Designing a minibinder for archaeal CutA

The binder covers a patch of CutA, an archaeal divalent-cation tolerance protein, where glutamate-rich strands and neighbouring loops display a tryptophan and two tyrosines. Nothing here is measured: the structures are computed, and every verdict on binding is inferred from them.

Target sequence: MRSGGFKSSPTIPFLVIILPEKEEFSSVLVTCGSMEKAKAIAKDLINKRLAACANIWTVDSIYRWQGEVEESPEVMMLLKVRTEDFKEVCDSIRRLHDYEVPCVVRYDIADGLDIYLRWIHDVTER

Starting binder, 69 residues: GREEVIALLEKSLRYLDKAKNKDQRMVNMSETLLEKVKKADPSEIPSLRKRAEKIYRHVIEHYVDPGDV

Modelled complex:
């Protein structure tokens, strides 16, 4: 920022740059054993405003288990959340999940379409 | 043989079905292996038996009351 314009990689000056101080969003990838469980978890998180949305799809998983390579169908779920809510998201998933060791991993969103990020904020406001 | 491995996996699935807090990964893994055993070449059966026995042992240890075995 070199002059009275604005920040950050700034394409837009005062009126549009008036954003809340730093908000961070993340995608959370979750593996489930069934579509029904994935949908139940997704609906619970969205109803609590802990997630904005969930994308759900089927996969074939291959993994090591007790020294063997095993495989099974699974269901993947990608959630959009506020990064600050991740611990509570994990707690809710653990309560509802039917795996002993579920895959729950966070990928921080480095950048995104501005109106989409605002939407995540708006639907997760508590 | 094949039939014994099938029976072992079906027994594992019956125990999992009765379990209060069954792990769905164990169910899906067991069902997948069961279908593989049904279609396997006879030469594959020894290795499939090894995998099925590991599943059964785990199920007995974690999802079945000792008195119910």
């Amino acid at each position: 920022m070199r002059s009275g314009g604005f920040k950050s990689s700034p394409t837009i000056p005062f009126l549009v740059i008036i954003l809340p101080e730093k908000e961070e969003f993340s995608s959370v990838l979750v593996t489930c054993g069934s579509m029904e469980k994935a949908k139940a978890i997704a609906k619970d998180l969205i109803n609590k405003r802990l997630a904005a949305c969930a994308n759900i799809w089927t996969v074939d998983s291959i993994y090591r288990w007790q020294g063997e390579v095993e495989e099974s169908p699974e269901v993947m779920m990608l959630l959009k959340v506020r990064t600050e809510d991740f611990k509570e998201v994990c707690d809710s998933i653990r309560r509802l999940h039917d795996y002993e060791v579920p895959c729950v991993v966070r990928y921080d969103i480095a950048d995104g379409l501005d109106i989409y990020l605002r939407w995540i904020h708006d639907v997760t406001e508590r | 043989g094949r039939e014994e491995v099938i029976a072992l996996l079906e027994k594992s699935l019956r125990y999992l079905d009765k379990a209060k807090n069954k792990d769905q990964r164990m169910v899906n893994m067991s069902e997948t292996l069961l279908e593989k055993v049904k279609k396997a070449d006879p030469s594959e059966i020894p290795s499939l038996r090894k995998r099925a026995e590991k599943i059964y042992r785990h199920v007995i240890e974690h999802y079945v009351d000792p008195g119910d075995v």

The target's strands present Tyr63, Trp65 and the acidic Glu68, Glu70, Glu71 and Glu74, while its loops add Gly33 and the stretch from Asp98 to Val101. The binder meets them with helices 2 and 3 and the loop before helix 2. Each trial makes swaps in the current lead, the best design so far.

Trial 1. What do N28H and K36V do to the starting design? On binder helix 2, Asn28 hydrogen-bonds to the backbone of target Gly33 and Pro73, and Lys36 forms a salt bridge with target Glu71. Result: The predicted effect is strongly negative, and no reliable binding arrangement emerges. Histidine may fit poorly against the backbone, and valine cannot pair with a charge; either could be responsible.

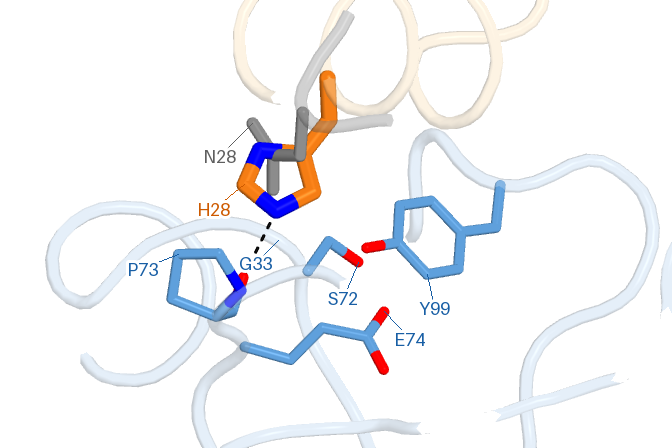
N28H, with the old side chain in gray, the new in orange, and target Gly33, Ser72, Pro73, Glu74 and Tyr99 in blue. In every panel, a dashed line is a polar contact in that particular model; the discussion ignores those that don't recur across predictions.

Trial 2. How about K50R and H62R, on helix 3? Binder Lys50 pairs with target Glu68, while binder His62 has no steady partner. Result: The predicted effect is positive, making this the current lead. Arg50 keeps the salt bridge, and Arg62 forms one with target Glu100. Long, positively charged side chains plausibly suit this acidic surface, though neither swap is tested alone.

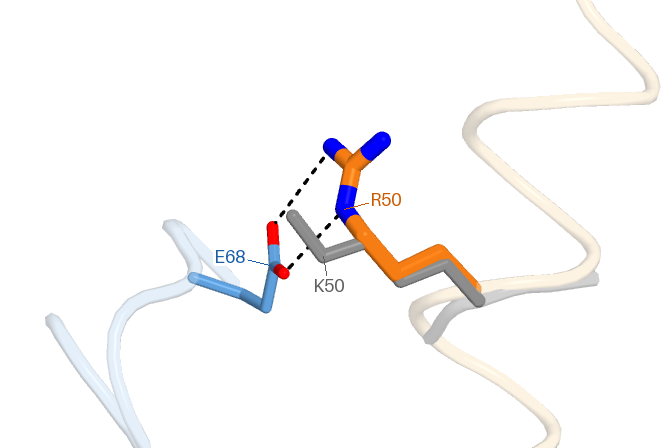
K50R beside target Glu68.

Trial 3. What happens with the aromatic swaps R25W and N28Y? On helix 2, binder Arg25 pairs with target Glu74, lies against Tyr99 and hydrogen-bonds to the Val101 backbone; binder Asn28 bonds to the backbone of target Gly33. Result: A large negative effect is predicted, with the binder's placement uncertain. The rings probably crowd a site that suits slimmer polar groups, and tryptophan offers no charge.

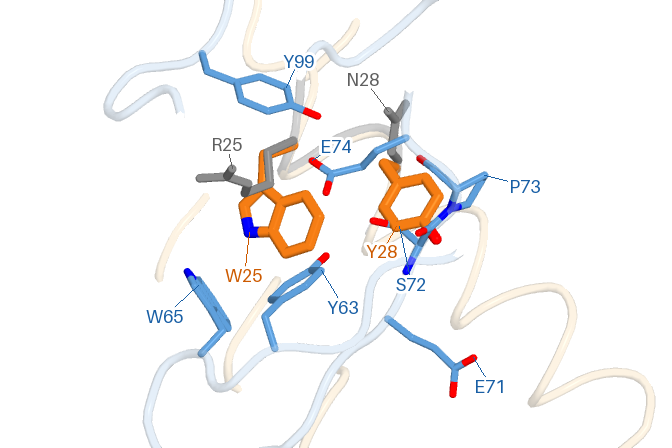
R25W and N28Y laid onto the earlier design's pose, near target Tyr63, Trp65, Glu74 and Tyr99.

Trial 4. What follows from K22N, S47R and K54R? Binder Lys22, in the loop, grazes target Asp98. On helix 3, binder Ser47 has no steady contact, and Lys54 rests against target Glu68, pairs with its charge and bonds to the Gln66 backbone. Result: The predicted effect is negative. Asn22 still only grazes, and Arg47 finds no partner. Arg54 keeps the polar links but loses the packing, and binder Gln24 lets go of target Asp98. These losses may explain the decline.

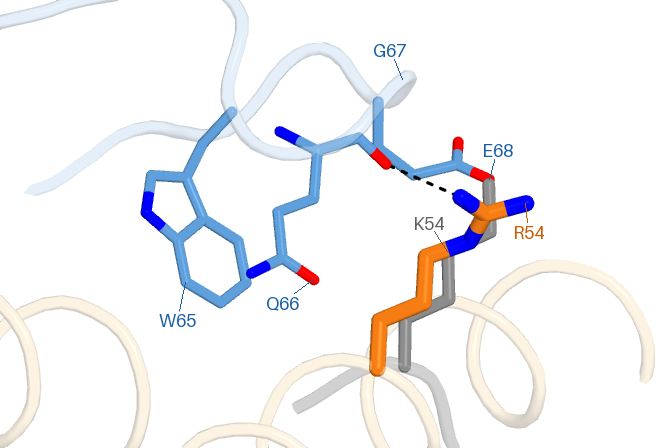
K54R with target Trp65, Gln66, Gly67 and Glu68.

Trial 5. Where do R25H and R50K take the design? The two binder arginines form salt bridges with target Glu74 and Glu68, respectively. Result: Together they have a negative predicted effect. His25 touches target Tyr99 and hydrogen-bonds to target Tyr63 but loses Glu74, and Lys50 makes no steady contact here. The new hydrogen bond apparently cannot repay the lost charge pairing.

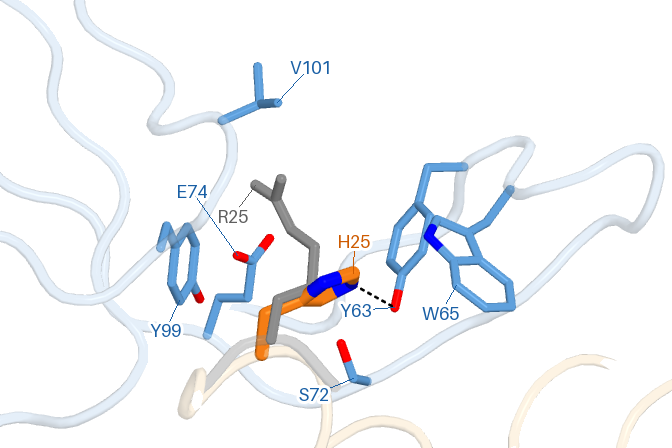
R25H among target Tyr63, Glu74, Tyr99 and Val101.

Trial 6. What if R25A comes with K54R? Binder Arg25 engages target Glu74, Tyr99 and Val101, while binder Lys54 holds target Gln66 and Glu68. Result: The predicted effect is sharply negative, leaving no dependable model of the complex. Arg54 allows a defined interface in trial 4, so suspicion falls on alanine, which lacks arginine's reach and charge.

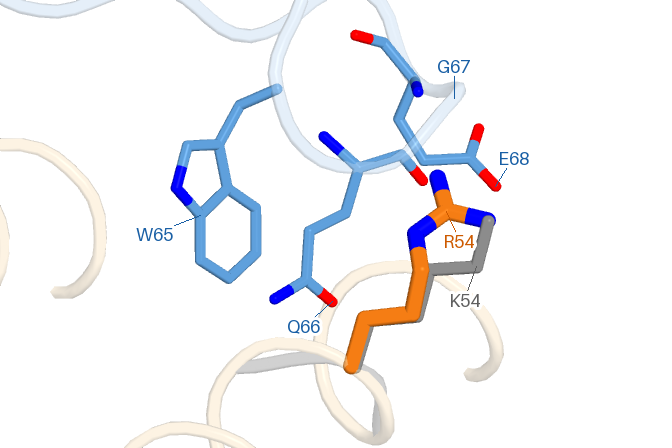
K54R laid onto the earlier design's pose, by target Gln66 and Glu68.

Trial 7. How do the hydrophobic swaps D23L and H58I fare? In the binder's loop, Asp23 touches target Tyr99 and Glu100, bonding to the latter's backbone despite their like charges. On helix 3, binder His58 leans on target Trp65. Result: The effect is predicted to be strongly negative, and the binder finds no clear position. Neither new side chain can hydrogen-bond, and branched isoleucine may meet tryptophan less well than a flat ring does.

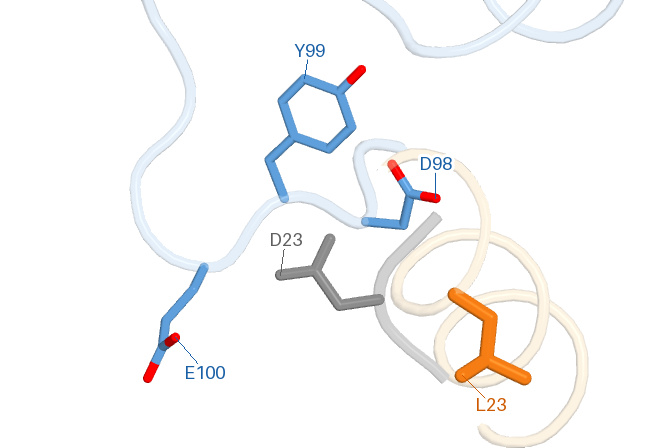
D23L beside target Asp98, Tyr99 and Glu100.

Trial 8. What comes of N28I and M29Y, neighbours on helix 2? Binder Asn28 bonds to the backbone of target Gly33, and binder Met29 nestles among target Tyr63, Trp65 and Glu70. Result: The pair has a large negative predicted effect, with no trustworthy docking. Isoleucine gives up the hydrogen-bonding amide, and rigid tyrosine may not fit where flexible methionine does.

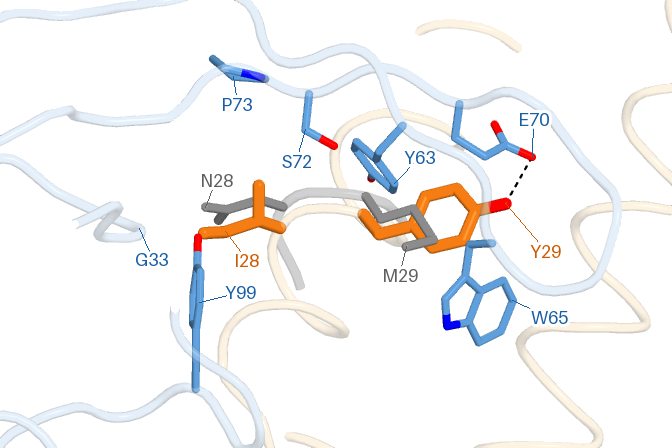
M29Y and N28I near target Gly33, Tyr63, Trp65 and Glu70.

Trial 9. And D23V with M26W? Binder Asp23 contacts target Tyr99 and Glu100, while binder Met26, on helix 2, lies against target Trp65. Result: Here the predicted effect is negative. Trp26 still meets target Trp65, and Val23 touches target Asp98 and Tyr99 without the bond to Glu100. Binder Gln24 loses its hold on target Asp98 and Tyr99, suggesting a poorer fit along that loop.

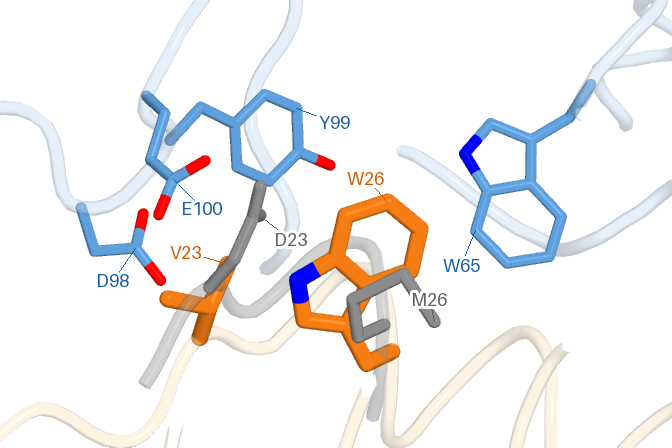
D23V and M26W with target Trp65, Asp98, Tyr99 and Glu100.

Trial 10. What do D23E, M29Y and R51M do together? Binder Asp23 sits by target Glu100, and binder Met29 by target Tyr63 and Trp65. On helix 3, binder Arg51 touches target Glu68 and pairs with Glu70. Result: The predicted effect is heavily negative, and the interface is unresolved. Tyr29 is again a suspect, but removing a positive charge or lengthening an acid near target Glu100 could also contribute.

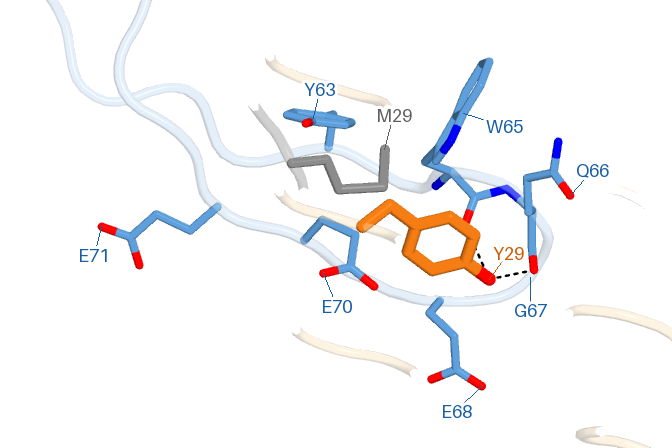
M29Y among target Tyr63, Trp65, Glu68 and Glu70.

Trial 11. What about Q24S and M26L, early in helix 2? Binder Gln24 touches target Gly33, Asp98 and Tyr99, with a backbone-to-backbone bond to Asp98; binder Met26 meets target Trp65. Result: A positive predicted effect makes this the current lead. Ser24 hydrogen-bonds to target Asp98, Leu26 stays against target Trp65, and binder His58 gains a bond to target Glu100, though binder Arg25 loses its bond to target Val101. A small hydroxyl side chain may suit the target's loop, but leucine could share the credit.

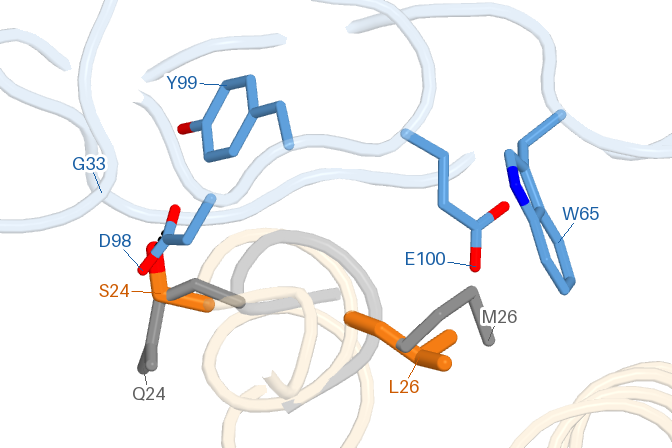
Q24S and M26L with target Gly33, Trp65 and Asp98.

Trial 12. How does the design respond to V5A, D23N and I60V? Binder Val5 (helix 1) and Ile60 (helix 3) have no steady target contact. Binder Asp23 still bonds to the backbone of target Glu100, close to the charges of both Asp98 and Glu100. Result: The predicted effect is positive, and all three swaps join the current lead. Asn23 only brushes the target, while binder Asn21 now touches target Asp98 and bonds to its backbone. Binder Arg62 loses its salt bridge. Relief of charge repulsion is a plausible reason for the gain; contacts do not explain any part the other swaps play.

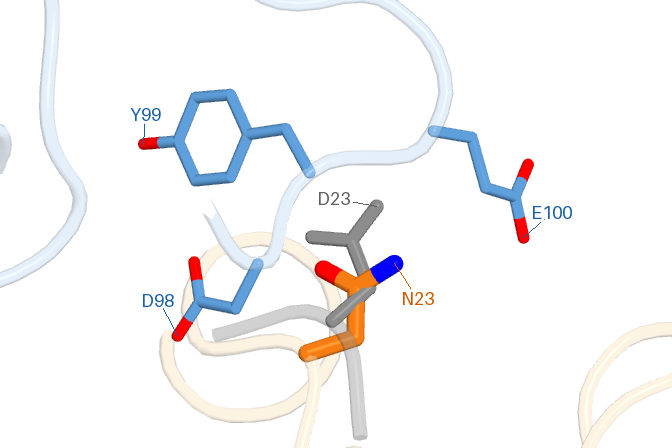
D23N beside target Asp98, Tyr99 and Glu100.

Trial 13. What do N21L, K36M and R51A bring? Binder Asn21 bonds to the backbone of target Asp98, and binder Lys36 and Arg51 pair with target Glu71 and Glu70. Result: Their predicted effect is strongly negative, without a convincing bound arrangement. Every new side chain is nonpolar, which probably leaves those polar target groups unpartnered.

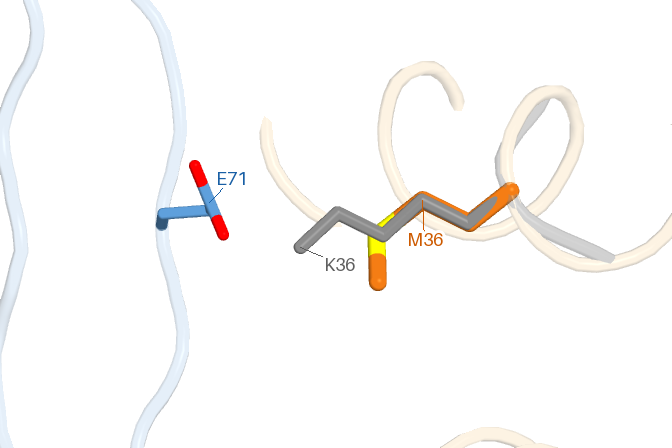
K36M laid onto the earlier design's pose, beside target Glu71.

Trial 14. What happens when N23D and S24Q accompany H58Y? Binder Asn23 skims the target's loop, Ser24 bonds to target Asp98, and binder His58 rests on target Trp65 while bonding to Gln66 and Glu100. Result: The predicted effect is negative, and large. Gln24 regains its earlier contacts, and Tyr58 keeps target Trp65 and Glu100 but loses Gln66. Asp23 puts a like charge beside target Glu100, and binder Asn21 releases target Asp98. Repulsion and lost hydrogen bonds seem to outweigh the restored salt bridge of binder Arg62.

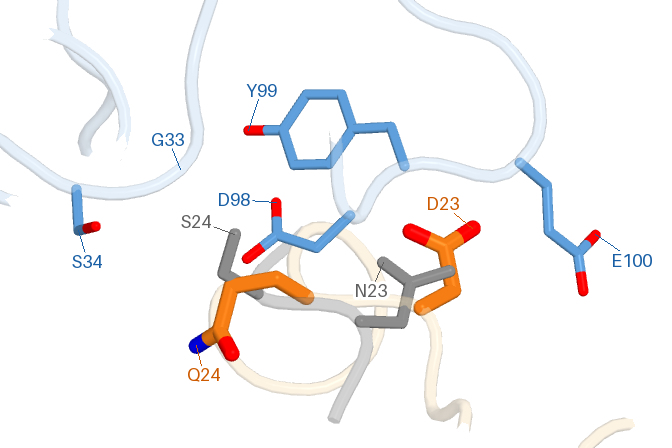
S24Q and N23D near target Gly33, Asp98, Tyr99 and Glu100.

Trial 15. How does helix 3 take R50H, R51N and H58N? Binder Arg50 and Arg51 pair with target Glu68 and Glu70, and binder His58 spans target Trp65, Gln66 and Glu100. Result: A strongly negative effect is predicted, and the binder cannot be placed reliably. Shorter, largely neutral side chains probably lack the reach and charge these glutamates favor.

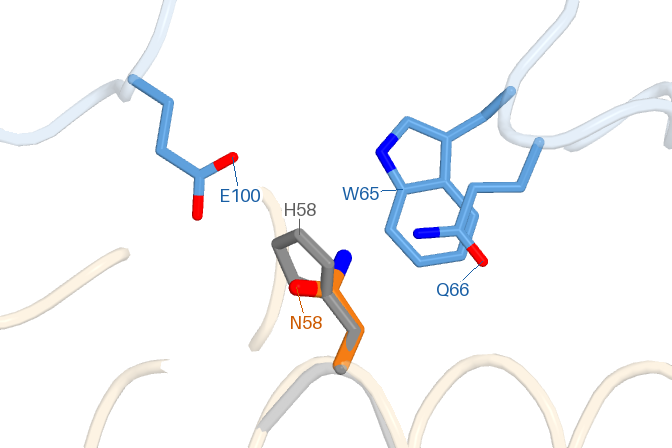
H58N laid onto the earlier design's pose, with target Trp65, Gln66 and Glu100.

Trial 16. What if N23D and H58Y are made with Ser24 left in place? Binder Asn23 lightly touches target Asp98 through Glu100, and binder His58 contacts target Trp65, Gln66 and Glu100. Result: The predicted effect is negative, though milder than in trial 14. Again Asp23 sits near the charge of target Glu100, binder Tyr58 lacks the bond to target Gln66, and binder Asn21 disengages. The two variants differ only at position 24, so serine appears preferable to glutamine in this setting.

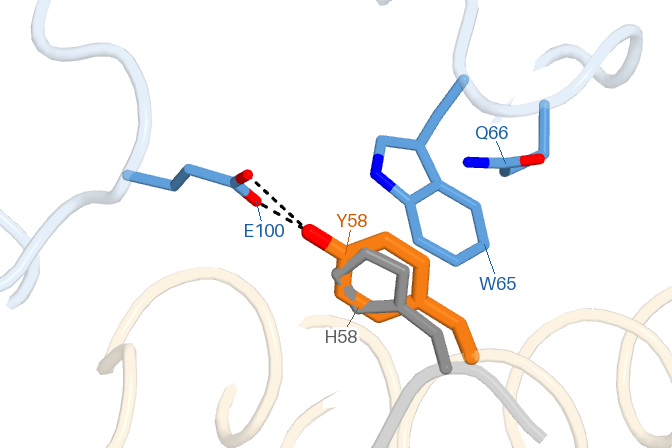
H58Y with target Trp65, Gln66 and Glu100.

Trial 17. What of R25Y and M29E? Binder Arg25 holds target Glu74 and Tyr99, and binder Met29 lies among target Tyr63, Trp65 and Glu70. Result: The predicted effect is severely negative, with no well-defined complex. Tyrosine cannot form the salt bridge, and glutamate likely brings an unwelcome charge beside the target's rings and Glu70.

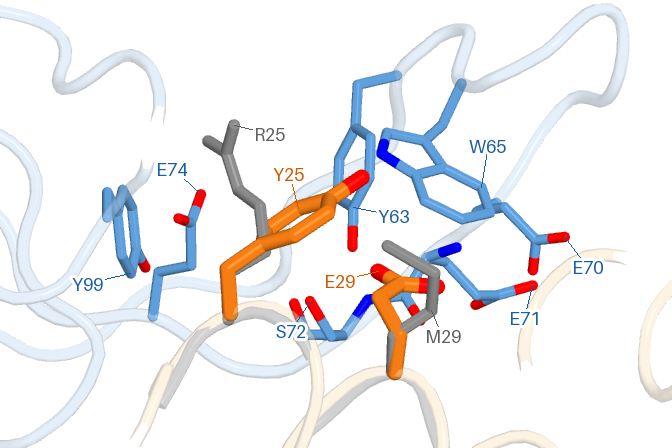
R25Y and M29E laid onto the earlier design's pose, near target Tyr63, Trp65, Glu70 and Glu74.

The best design is the one from trial 12, carrying V5A, D23N, Q24S, M26L, K50R, I60V and H62R. Their combined predicted effect over the start is strongly positive, and the interface is modelled with confidence.

Final binder: GREEAIALLEKSLRYLDKAKNKNSRLVNMSETLLEKVKKADPSEIPSLRRRAEKIYRHVVERYVDPGDV

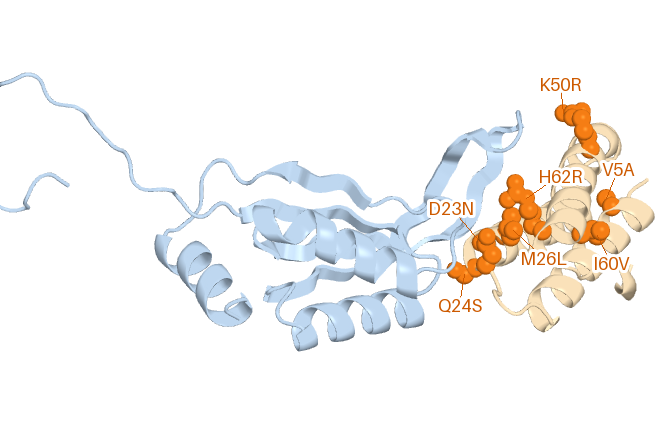
The whole final complex, with the target pale blue, the binder pale orange and side chains that differ from the start as orange spheres.

So what does this target want? Along its strands, the predictions favor long, positively charged side chains: binder Arg25 for target Glu74, Lys36 for target Glu71, Arg51 for target Glu70, and Arg50 and Lys54 for target Glu68. Around target Trp65 they favor nonaromatic hydrophobic packing from binder Leu26, Met29 and Ile55, together with His58, whose ring both packs and hydrogen-bonds.

Near the target's loops, they favor small, neutral polar residues: binder Asn21 and Ser24 bonding to target Asp98, binder Asn23 alongside, and binder Asn28 bonding to the backbone of target Gly33 and Pro73. The binder's own Tyr63 adds a hydrogen bond to target Glu100.

The predictions argue against replacing binder Arg25 or His58, putting bulky residues at 28 or 29, placing acidic or hydrophobic residues at 23, and stripping the charges that face the strands. Because the swaps come in groups, these preferences are firmer as a pattern than at any single position.